Student: A tryptophan sits on one helix of this site, with an arginine close by on either side. What protein does it belong to, and how should I read the results for these sequences?

Target: MKRPLFIDLLQGRAPEGAIDKLVVYCELLERWAARHNLVKVSSRQELVTRHILESLTPIERLDETGKLVDIGSGAGLPGIPLLCAMDQWSGLLVEPRQKRWAFLSLVVRELGLRARVLRDRYETVDEIGFDLVTARAVGGHEDLLSWAAEHLAPEGVVALWATTEEAQRLSGFLGWSMVSSPLIGLERGRLIFFKVCST

Starting minibinder: GRRRRKTREEREREREKDERTREKYVERMIRLFKQYKEALKKNPGDAEKQEKLAERFEDALERILKRMERFEKQVEKRQ

Backbone model:
């Protein structure tokens, strides 16, 4: 079989300090995804480019330390790659489905990540003061933003992995300022940053 | 009167026991994954053996997940 090694696909493209953890995560994701339909994996190149590297898109915009919550974390995207790359961050991964929760629990423990995994809906989270709220492949963005406004730290942001259409629809959403940028390898994919407007 | 309902303390103890059970399942998955990684290291370059080892890992993992699913259904019935 001529499949490339995950380490070869990640070197030079992901932060060096994250590579060993990301390799283990990719190996777990590949095996678990095939049996449990967690994420589409057509090739190792796609897994790395579409899932891992896209998840890392915001890291240059973020502080060295912080606290994140990953809403509807699923297979752990973007939360797990972010926590691998930002080792001075802590996290809360929110995923109501049991098999996905179990997978996330294994990953967090195996990689020694500073994270907790909550098997519940994000609306039940009482914790506040998040520097980053992330969500990928989730609906109900307006409700999510309303929730986030009550749970963000004063300078906290929401990062959404969304479509161009979703970015256009959310443009000018009352009470929020928005910046979006294209995602690597997705013609219609955007990373959207939201920050609560000062008043 | 009505029969005695569970106290806050009794509900908290049940939640703590349930969390310990979940941790035990996670520990089993961790041990399984470590055993799998060790077996791969003992068979470098043997693609056929490595794929067979991966299938064994995936089958064992599925059995753990099915037990966790049954556990969670029992927890839901207690509520």
């Amino acid at each position: 079989m001529k499949r490339p090694l995950f380490i070869d696909l990640l070197q030079g493209r992901a932060p060096e300090g994250a590579i060993d953890k990301l390799v283990v995560y990719c190996e777990l994701l590949e095996r678990w995804a095939a049996r449990h339909n967690l994420v589409k994996v057509s090739s190792r190149q796609e897994l790395v480019t579409r899932h891992i590297l896209e998840s890392l898109t915001p890291i240059e915009r973020l502080d060295e330390t912080g606290k994140l919550v990953d809403i509807g974390s699923g297979a752990g995207l973007p939360g797990i790659p972010l926590l691998c790359a930002m080792d001075q961050w802590s996290g809360l991964l929110v995923e109501p489905r049991q098999k996905r929760w179990a997978f996330l629990s294994l990953v967090v423990r195996e990689l020694g990540l500073r994270a907790r995994v909550l098997r519940d809906r994000y609306e039940t989270v009482d914790e506040i003061g998040f520097d980053l709220v992330t969500a990928r492949a989730v609906g109900g963005h307006e409700d999510l933003l309303s929730w986030a406004a009550e749970h963000l730290a004063p300078e906290g942001v929401v990062a959404l992995w969304a479509t161009t259409e979703e970015a256009q629809r959310l443009s000018g959403f009352l009470g929020w300022s928005m910046v979006s940028s294209p995602l690597i390898g997705l013609e219609r994919g955007r990373l959207i940053f939201f920050k609560v407007c000062s008043t | 009167g009505r029969r005695r309902r569970k106290t806050r303390e009794e509900r908290e103890r049940e939640r703590e026991k349930d969390e310990r059970t979940r941790e035990k399942y996670v520990e089993r998955m961790i041990r399984l994954f470590k055993q799998y990684k060790e077996a791969l290291k003992k068979n470098p370059g043997d693609a056929e053996k490595q794929e067979k080892l991966a299938e064994r890992f995936e089958d064992a993992l599925e059995r753990i997940l099915k037990r966790m699913e049954r556990f969670e259904k029992q927890v839901e019935k207690r509520q």

Tutor: That is Trp32 of bacterial ribosomal RNA small subunit methyltransferase G. Every complex here is modelled, and every outcome is a prediction rather than a measurement. The 79-residue binder lays two helices across the site. The first meets target residues including Leu106, Arg109 and Glu110, the second meets Arg31, Arg35 and Arg119, and both reach Trp32.

Student: What happens to the binder with Ile30→Asp/Glu51→Leu/Met68→Leu/Glu72→Asp?

Tutor: It ranks far worse, with no reliable placement on the target. Originally, Ile30 rests on target Leu106 and Arg109, Met68 on Gln98, Trp101 and Ala102, and the glutamates pair with Arg31 and Arg119. A carboxylate beside Leu106 may be costly, but the four edits cannot be separated.

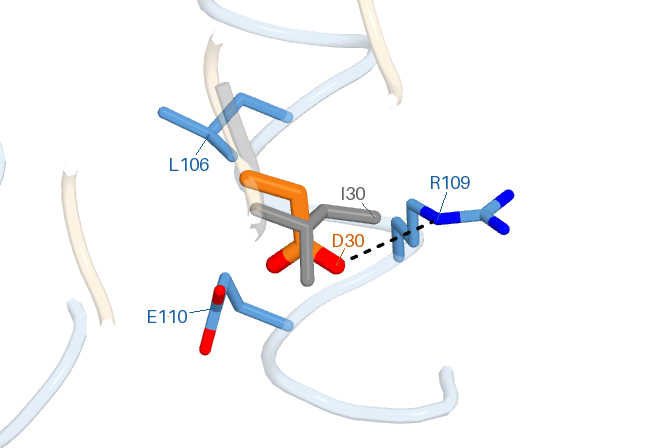
Ile30→Asp near target Leu106, Arg109 and Glu110, with the old side chain gray, the new one orange and target residues blue. Dashes in these pictures mark polar contacts in a single prediction; the discussion ignores those that don't recur across predictions.

Student: And Ile30→Val alone?

Tutor: That ranks far better and becomes the working design. This first-helix position still lies against target Leu106 and Arg109, so the contacts don't explain the gain. Valine is also branched and nonpolar, and being one carbon smaller, it may fit more comfortably.

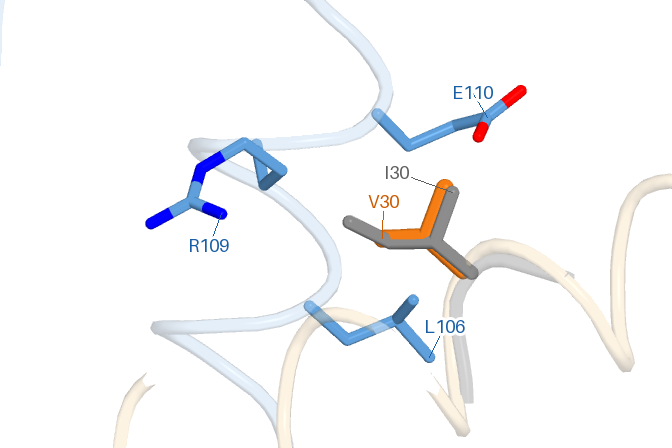
Ile30→Val beside target Leu106, Arg109 and Glu110.

Student: What about Glu72→Ile, on the second helix?

Tutor: The variant ranks far worse. Glutamate forms a salt bridge with target Arg119, whereas isoleucine only grazes that arginine and Gln98. Since this is a single edit, the lost charge pairing is a likely cause.

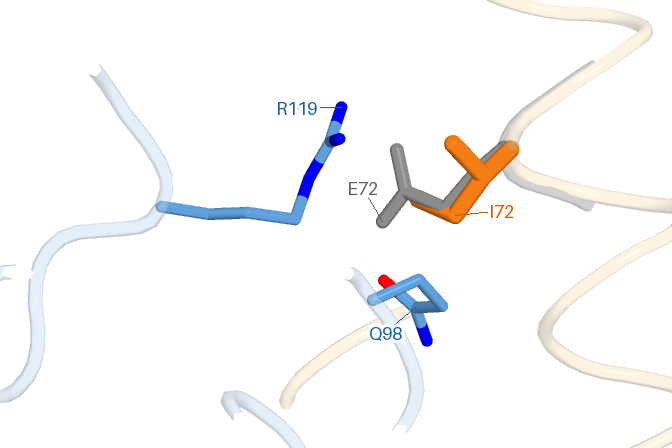
Glu72→Ile with target Gln98 and Arg119.

Student: How does Glu23→Leu/Met29→Phe/Glu58→Asp/Glu72→Asp fare?

Tutor: Far worse than the working design. Leu23 loses a faint contact with target Arg109, while Phe29 keeps Ala102 and Leu106 and adds Trp32. The shorter Asp58 retains the salt bridge to target Arg35 but loses Arg31, and Asp72 still pairs with Arg119. Crowding by the new ring is possible, though no edit is isolated.

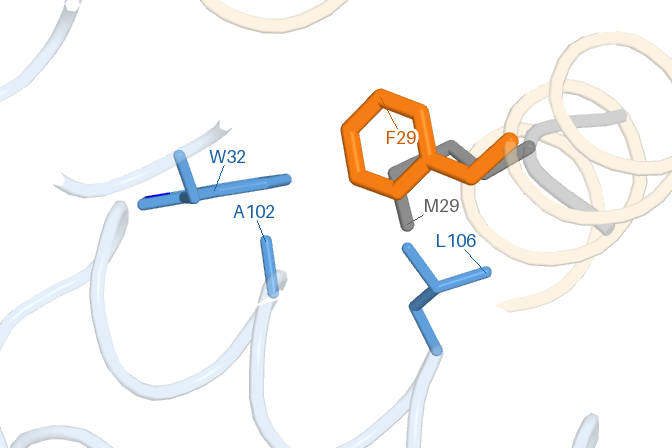
Met29→Phe among target Trp32, Ala102 and Leu106.

Student: What does Glu58→Gly do?

Tutor: The ranking hardly moves, so glutamate stays. Glycine gives up salt bridges from the second helix to target Arg31 and Arg35. Meanwhile, binder Tyr36 and Phe57 settle against Arg31, and Glu55 gains a backbone hydrogen bond to Arg35, which may compensate.

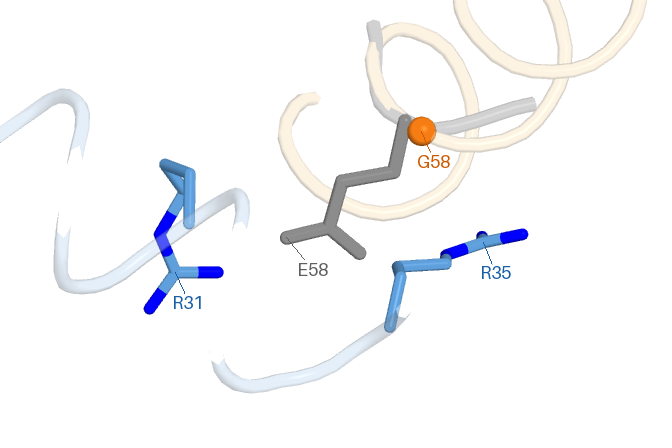
Glu58→Gly beside target Arg31 and Arg35.

Student: And Phe33→Trp, on the first helix?

Tutor: It ranks better and is carried forward. Phenylalanine touches target Val24, Leu28 and Glu110. Tryptophan leaves Val24, keeps the other two and reaches the target's Glu27 and Arg31. Binder Tyr36 and Phe57 also close on Arg31, while Glu51 loses its bridge there. The broader ring probably covers this surface more fully.

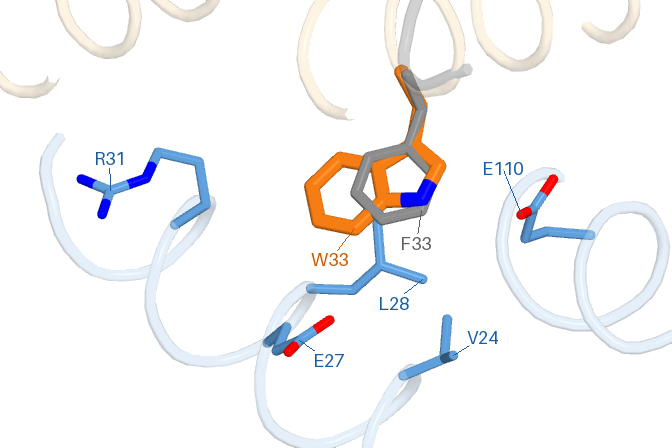
Phe33→Trp with target Val24, Glu27, Leu28, Arg31 and Glu110.

Student: What comes of Leu61→Trp?

Tutor: This one ranks worse. Leucine, on the second helix, rests against target Trp32, and tryptophan extends to Phe103 and Leu106 as well. However, binder Ala54 and Phe57 come away from target Arg31, and binder Glu76 loses its bridge to Arg119. The added bulk may disturb the seating of the helix.

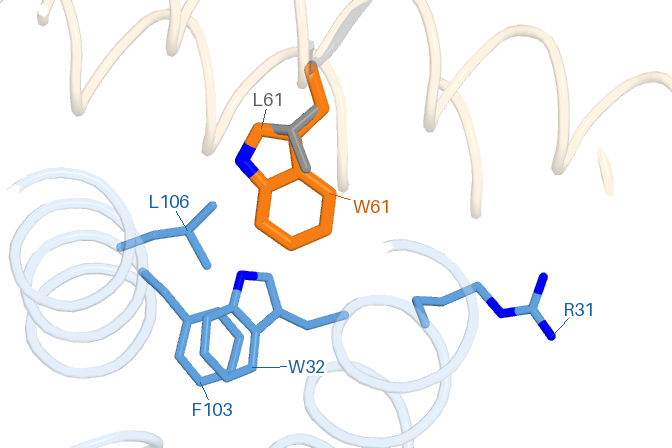
Leu61→Trp among target Arg31, Trp32, Phe103 and Leu106.

Student: How about Glu27→Asp in the binder's first helix?

Tutor: It ranks about the same and is not kept. Glutamate only brushes target Arg109, while aspartate forms a salt bridge with it. Surface charge pairs compete with water, which may be why this one brings no clear benefit.

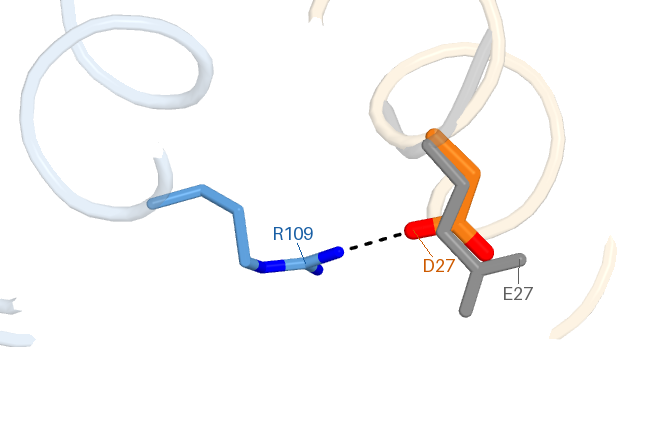
Binder Glu27→Asp next to target Arg109.

Student: What about Val26→Asp/Tyr36→Gln/Glu58→Gln/Asp59→Glu?

Tutor: That ranks far worse, and the complex is too uncertain to read new contacts from. In the working design, Val26 nestles among target Trp101, Ser105 and Arg109, while the other three engage Arg31 or Arg35. Burying a charge in place of Val26 is one plausible cause among several.

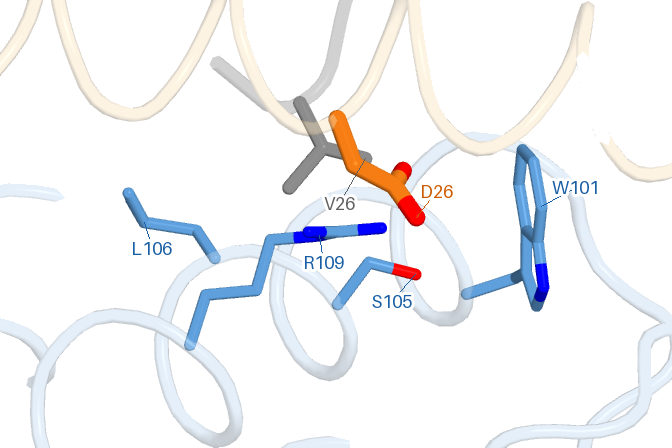
Val26→Asp with target Trp101, Ser105, Leu106 and Arg109.

Student: And Arg22→Phe/Val30→Asn/Asp59→Glu/Leu65→Arg?

Tutor: Also far worse. Phe22 keeps the contact with target Trp101, but Asn30 leaves Leu106 and hydrogen-bonds to Glu110, and Glu59 loses the bridge to Arg35. Where Leu65 lies against target Trp32 and His36, arginine instead sits by the positive Lys99. Repulsion and lost nonpolar packing could both contribute.

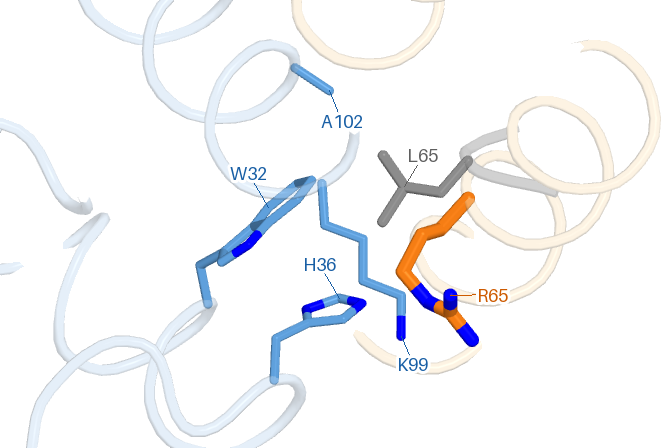
Leu65→Arg near target Trp32, His36, Lys99 and Ala102.

Student: Where does Glu55→Ala land?

Tutor: Roughly level with the working design, which stays as it is. Either side chain at this second-helix position merely skims target Arg35, so there seems little to lose.

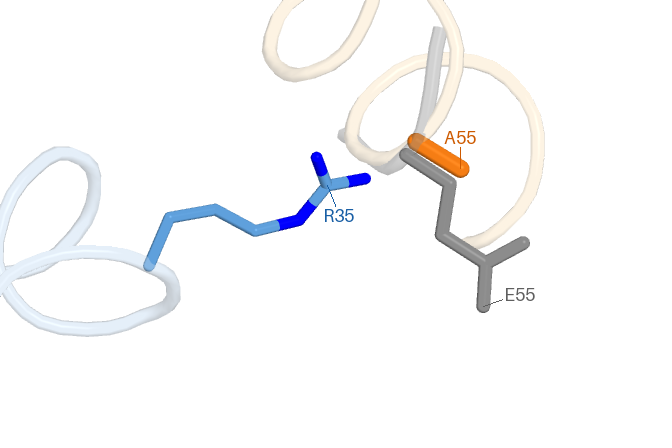
Glu55→Ala beside target Arg35.

Student: What happens with Glu23→Tyr/Val26→Lys/Phe57→Leu/Glu72→Phe?

Tutor: The variant ranks far worse and has no dependable binding arrangement. It replaces Val26 beside target Trp101, Phe57 on Arg31, the peripheral Glu23, and the acid that pairs with Arg119. Losing that acid is costly in Glu72→Ile, so it may matter here too, but the other edits could share the blame.

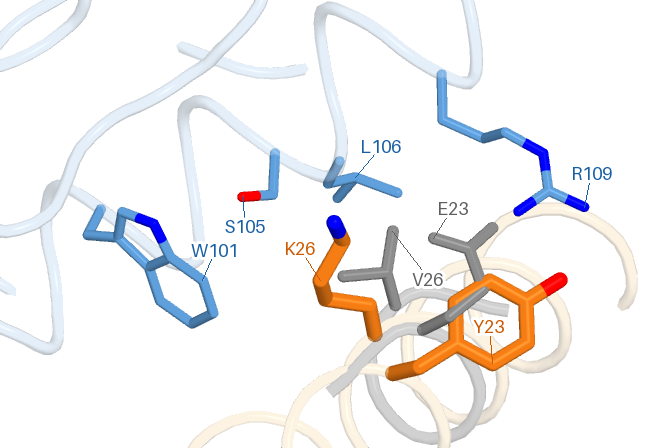
Val26→Lys/Glu23→Tyr with target Trp101, Ser105, Leu106 and Arg109.

Student: And Met29→Val, on the first helix?

Tutor: It ranks far worse. Methionine reaches target Ala102 and Leu106, while valine touches Trp32 and Leu106 but misses Ala102. Salt bridges shift elsewhere too, with binder Lys34 losing target Glu110. A short side chain that branches near the backbone may fill this space poorly.

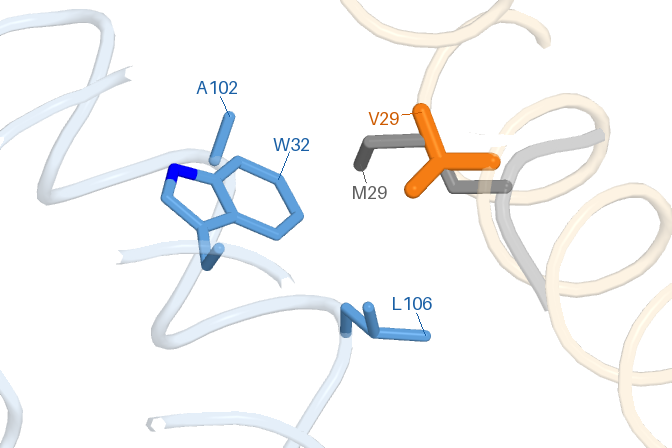
Met29→Val among target Trp32, Ala102 and Leu106.

Student: What does Glu76→Lys do?

Tutor: It leaves the ranking essentially unchanged and is not adopted. Glutamate, near the end of the second helix, bridges to target Arg119, whereas lysine makes no lasting contact. Binder Glu72 still pairs with that arginine, which may make another acid dispensable.

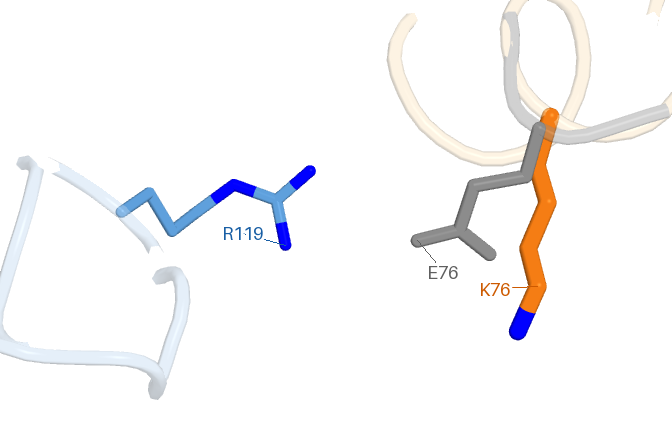
Glu76→Lys near target Arg119.

Student: How does Lys34→Arg/Phe57→Tyr/Glu58→Leu/Leu61→Val compare?

Tutor: It ranks better, and all four edits enter the working design. Arg34 keeps the salt bridge to target Glu110 and adds packing against it. Tyr57 stays on target Arg31 and gains a hydrogen bond to Trp32. Leu58 lies along target Arg31 and Arg35 without the former bridges, a reminder that arginine has a nonpolar stem. Val61 keeps the contact with target Trp32, which binder Met29 now also touches. The gain belongs to the set, since no edit is tested alone.

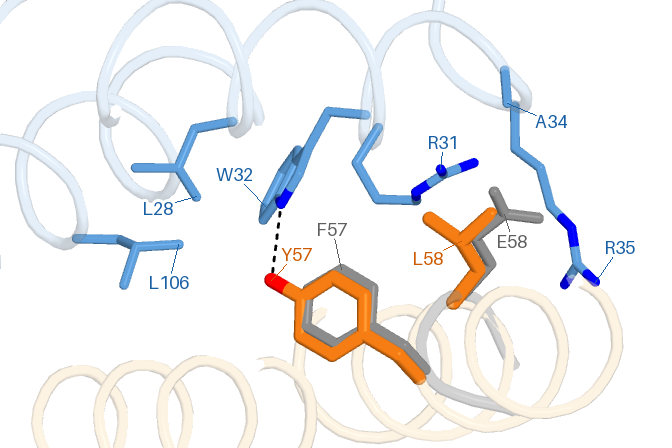
Glu58→Leu/Phe57→Tyr with target Leu28, Arg31, Trp32, Ala34, Arg35 and Leu106.

Student: What about Leu58→Gln from there?

Tutor: The two rank about equally, and leucine stays. Glutamine preserves the packing against target Arg31 and Arg35, adding hydrogen bonds to the backbone of Arg31 and to Arg35. Those may only repay the cost of taking its amide out of water.

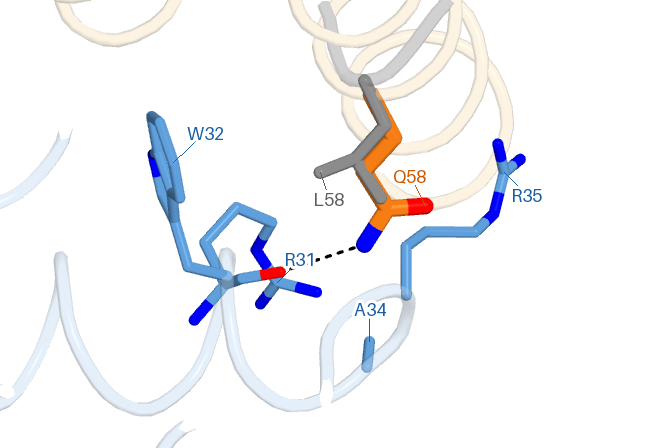
Leu58→Gln beside target Arg31, Trp32, Ala34 and Arg35.

Student: And Met29→Leu?

Tutor: There is no real change in rank, so methionine remains. Leucine loses target Trp32 but holds Ala102 and Leu106. Compared with valine, this suggests that reaching Ala102 matters, although the variant containing Phe29 shows that this contact guarantees nothing.

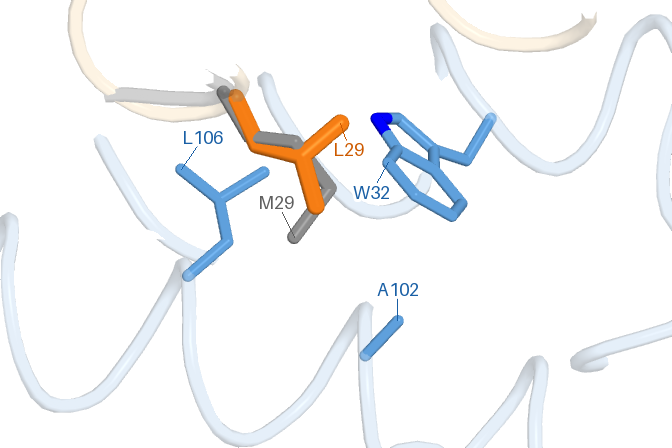
Met29→Leu among target Trp32, Ala102 and Leu106.

Student: Which design comes out best overall?

Tutor: The one carrying Ile30→Val/Phe33→Trp/Lys34→Arg/Phe57→Tyr/Glu58→Leu/Leu61→Val. It ranks far better than the start, and its interface is predicted with confidence.

Its sequence is: GRRRRKTREEREREREKDERTREKYVERMVRLWRQYKEALKKNPGDAEKQEKLAERYLDAVERILKRMERFEKQVEKRQ

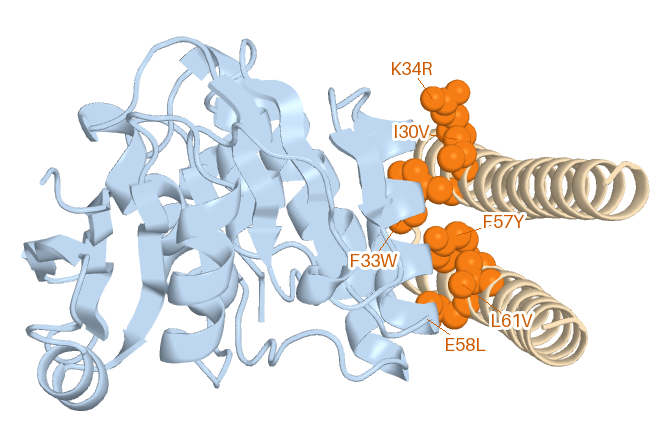
The whole final complex, with the target pale blue, the binder pale orange and side chains that differ from the start as orange spheres.

Student: So what does this target want from a binder?

Tutor: On the first helix, the predictions favor nonpolar side chains of well-matched size: valine at 30 against target Leu106 and Arg109, methionine or leucine at 29 reaching Ala102, and tryptophan at 33 over Leu28 and Arg31. Binder Val26 completes that face beside target Trp101.

On the second helix, they favor Glu72 paired with target Arg119, and moderate aliphatic side chains at 61 and 65 against Trp32. Binder Arg34, Tyr57, Leu58 and Val61 are favored as a group. Binder positions 27, 55, 58 and 76 tolerate the single edits tried, so gaining or losing a polar contact need not alter the rank.

They argue against valine at 29, tryptophan at 61 and a nonpolar residue at 72. Charged or polar side chains at binder positions 26, 30 and 65 also look unwise, though that evidence comes only from combined edits.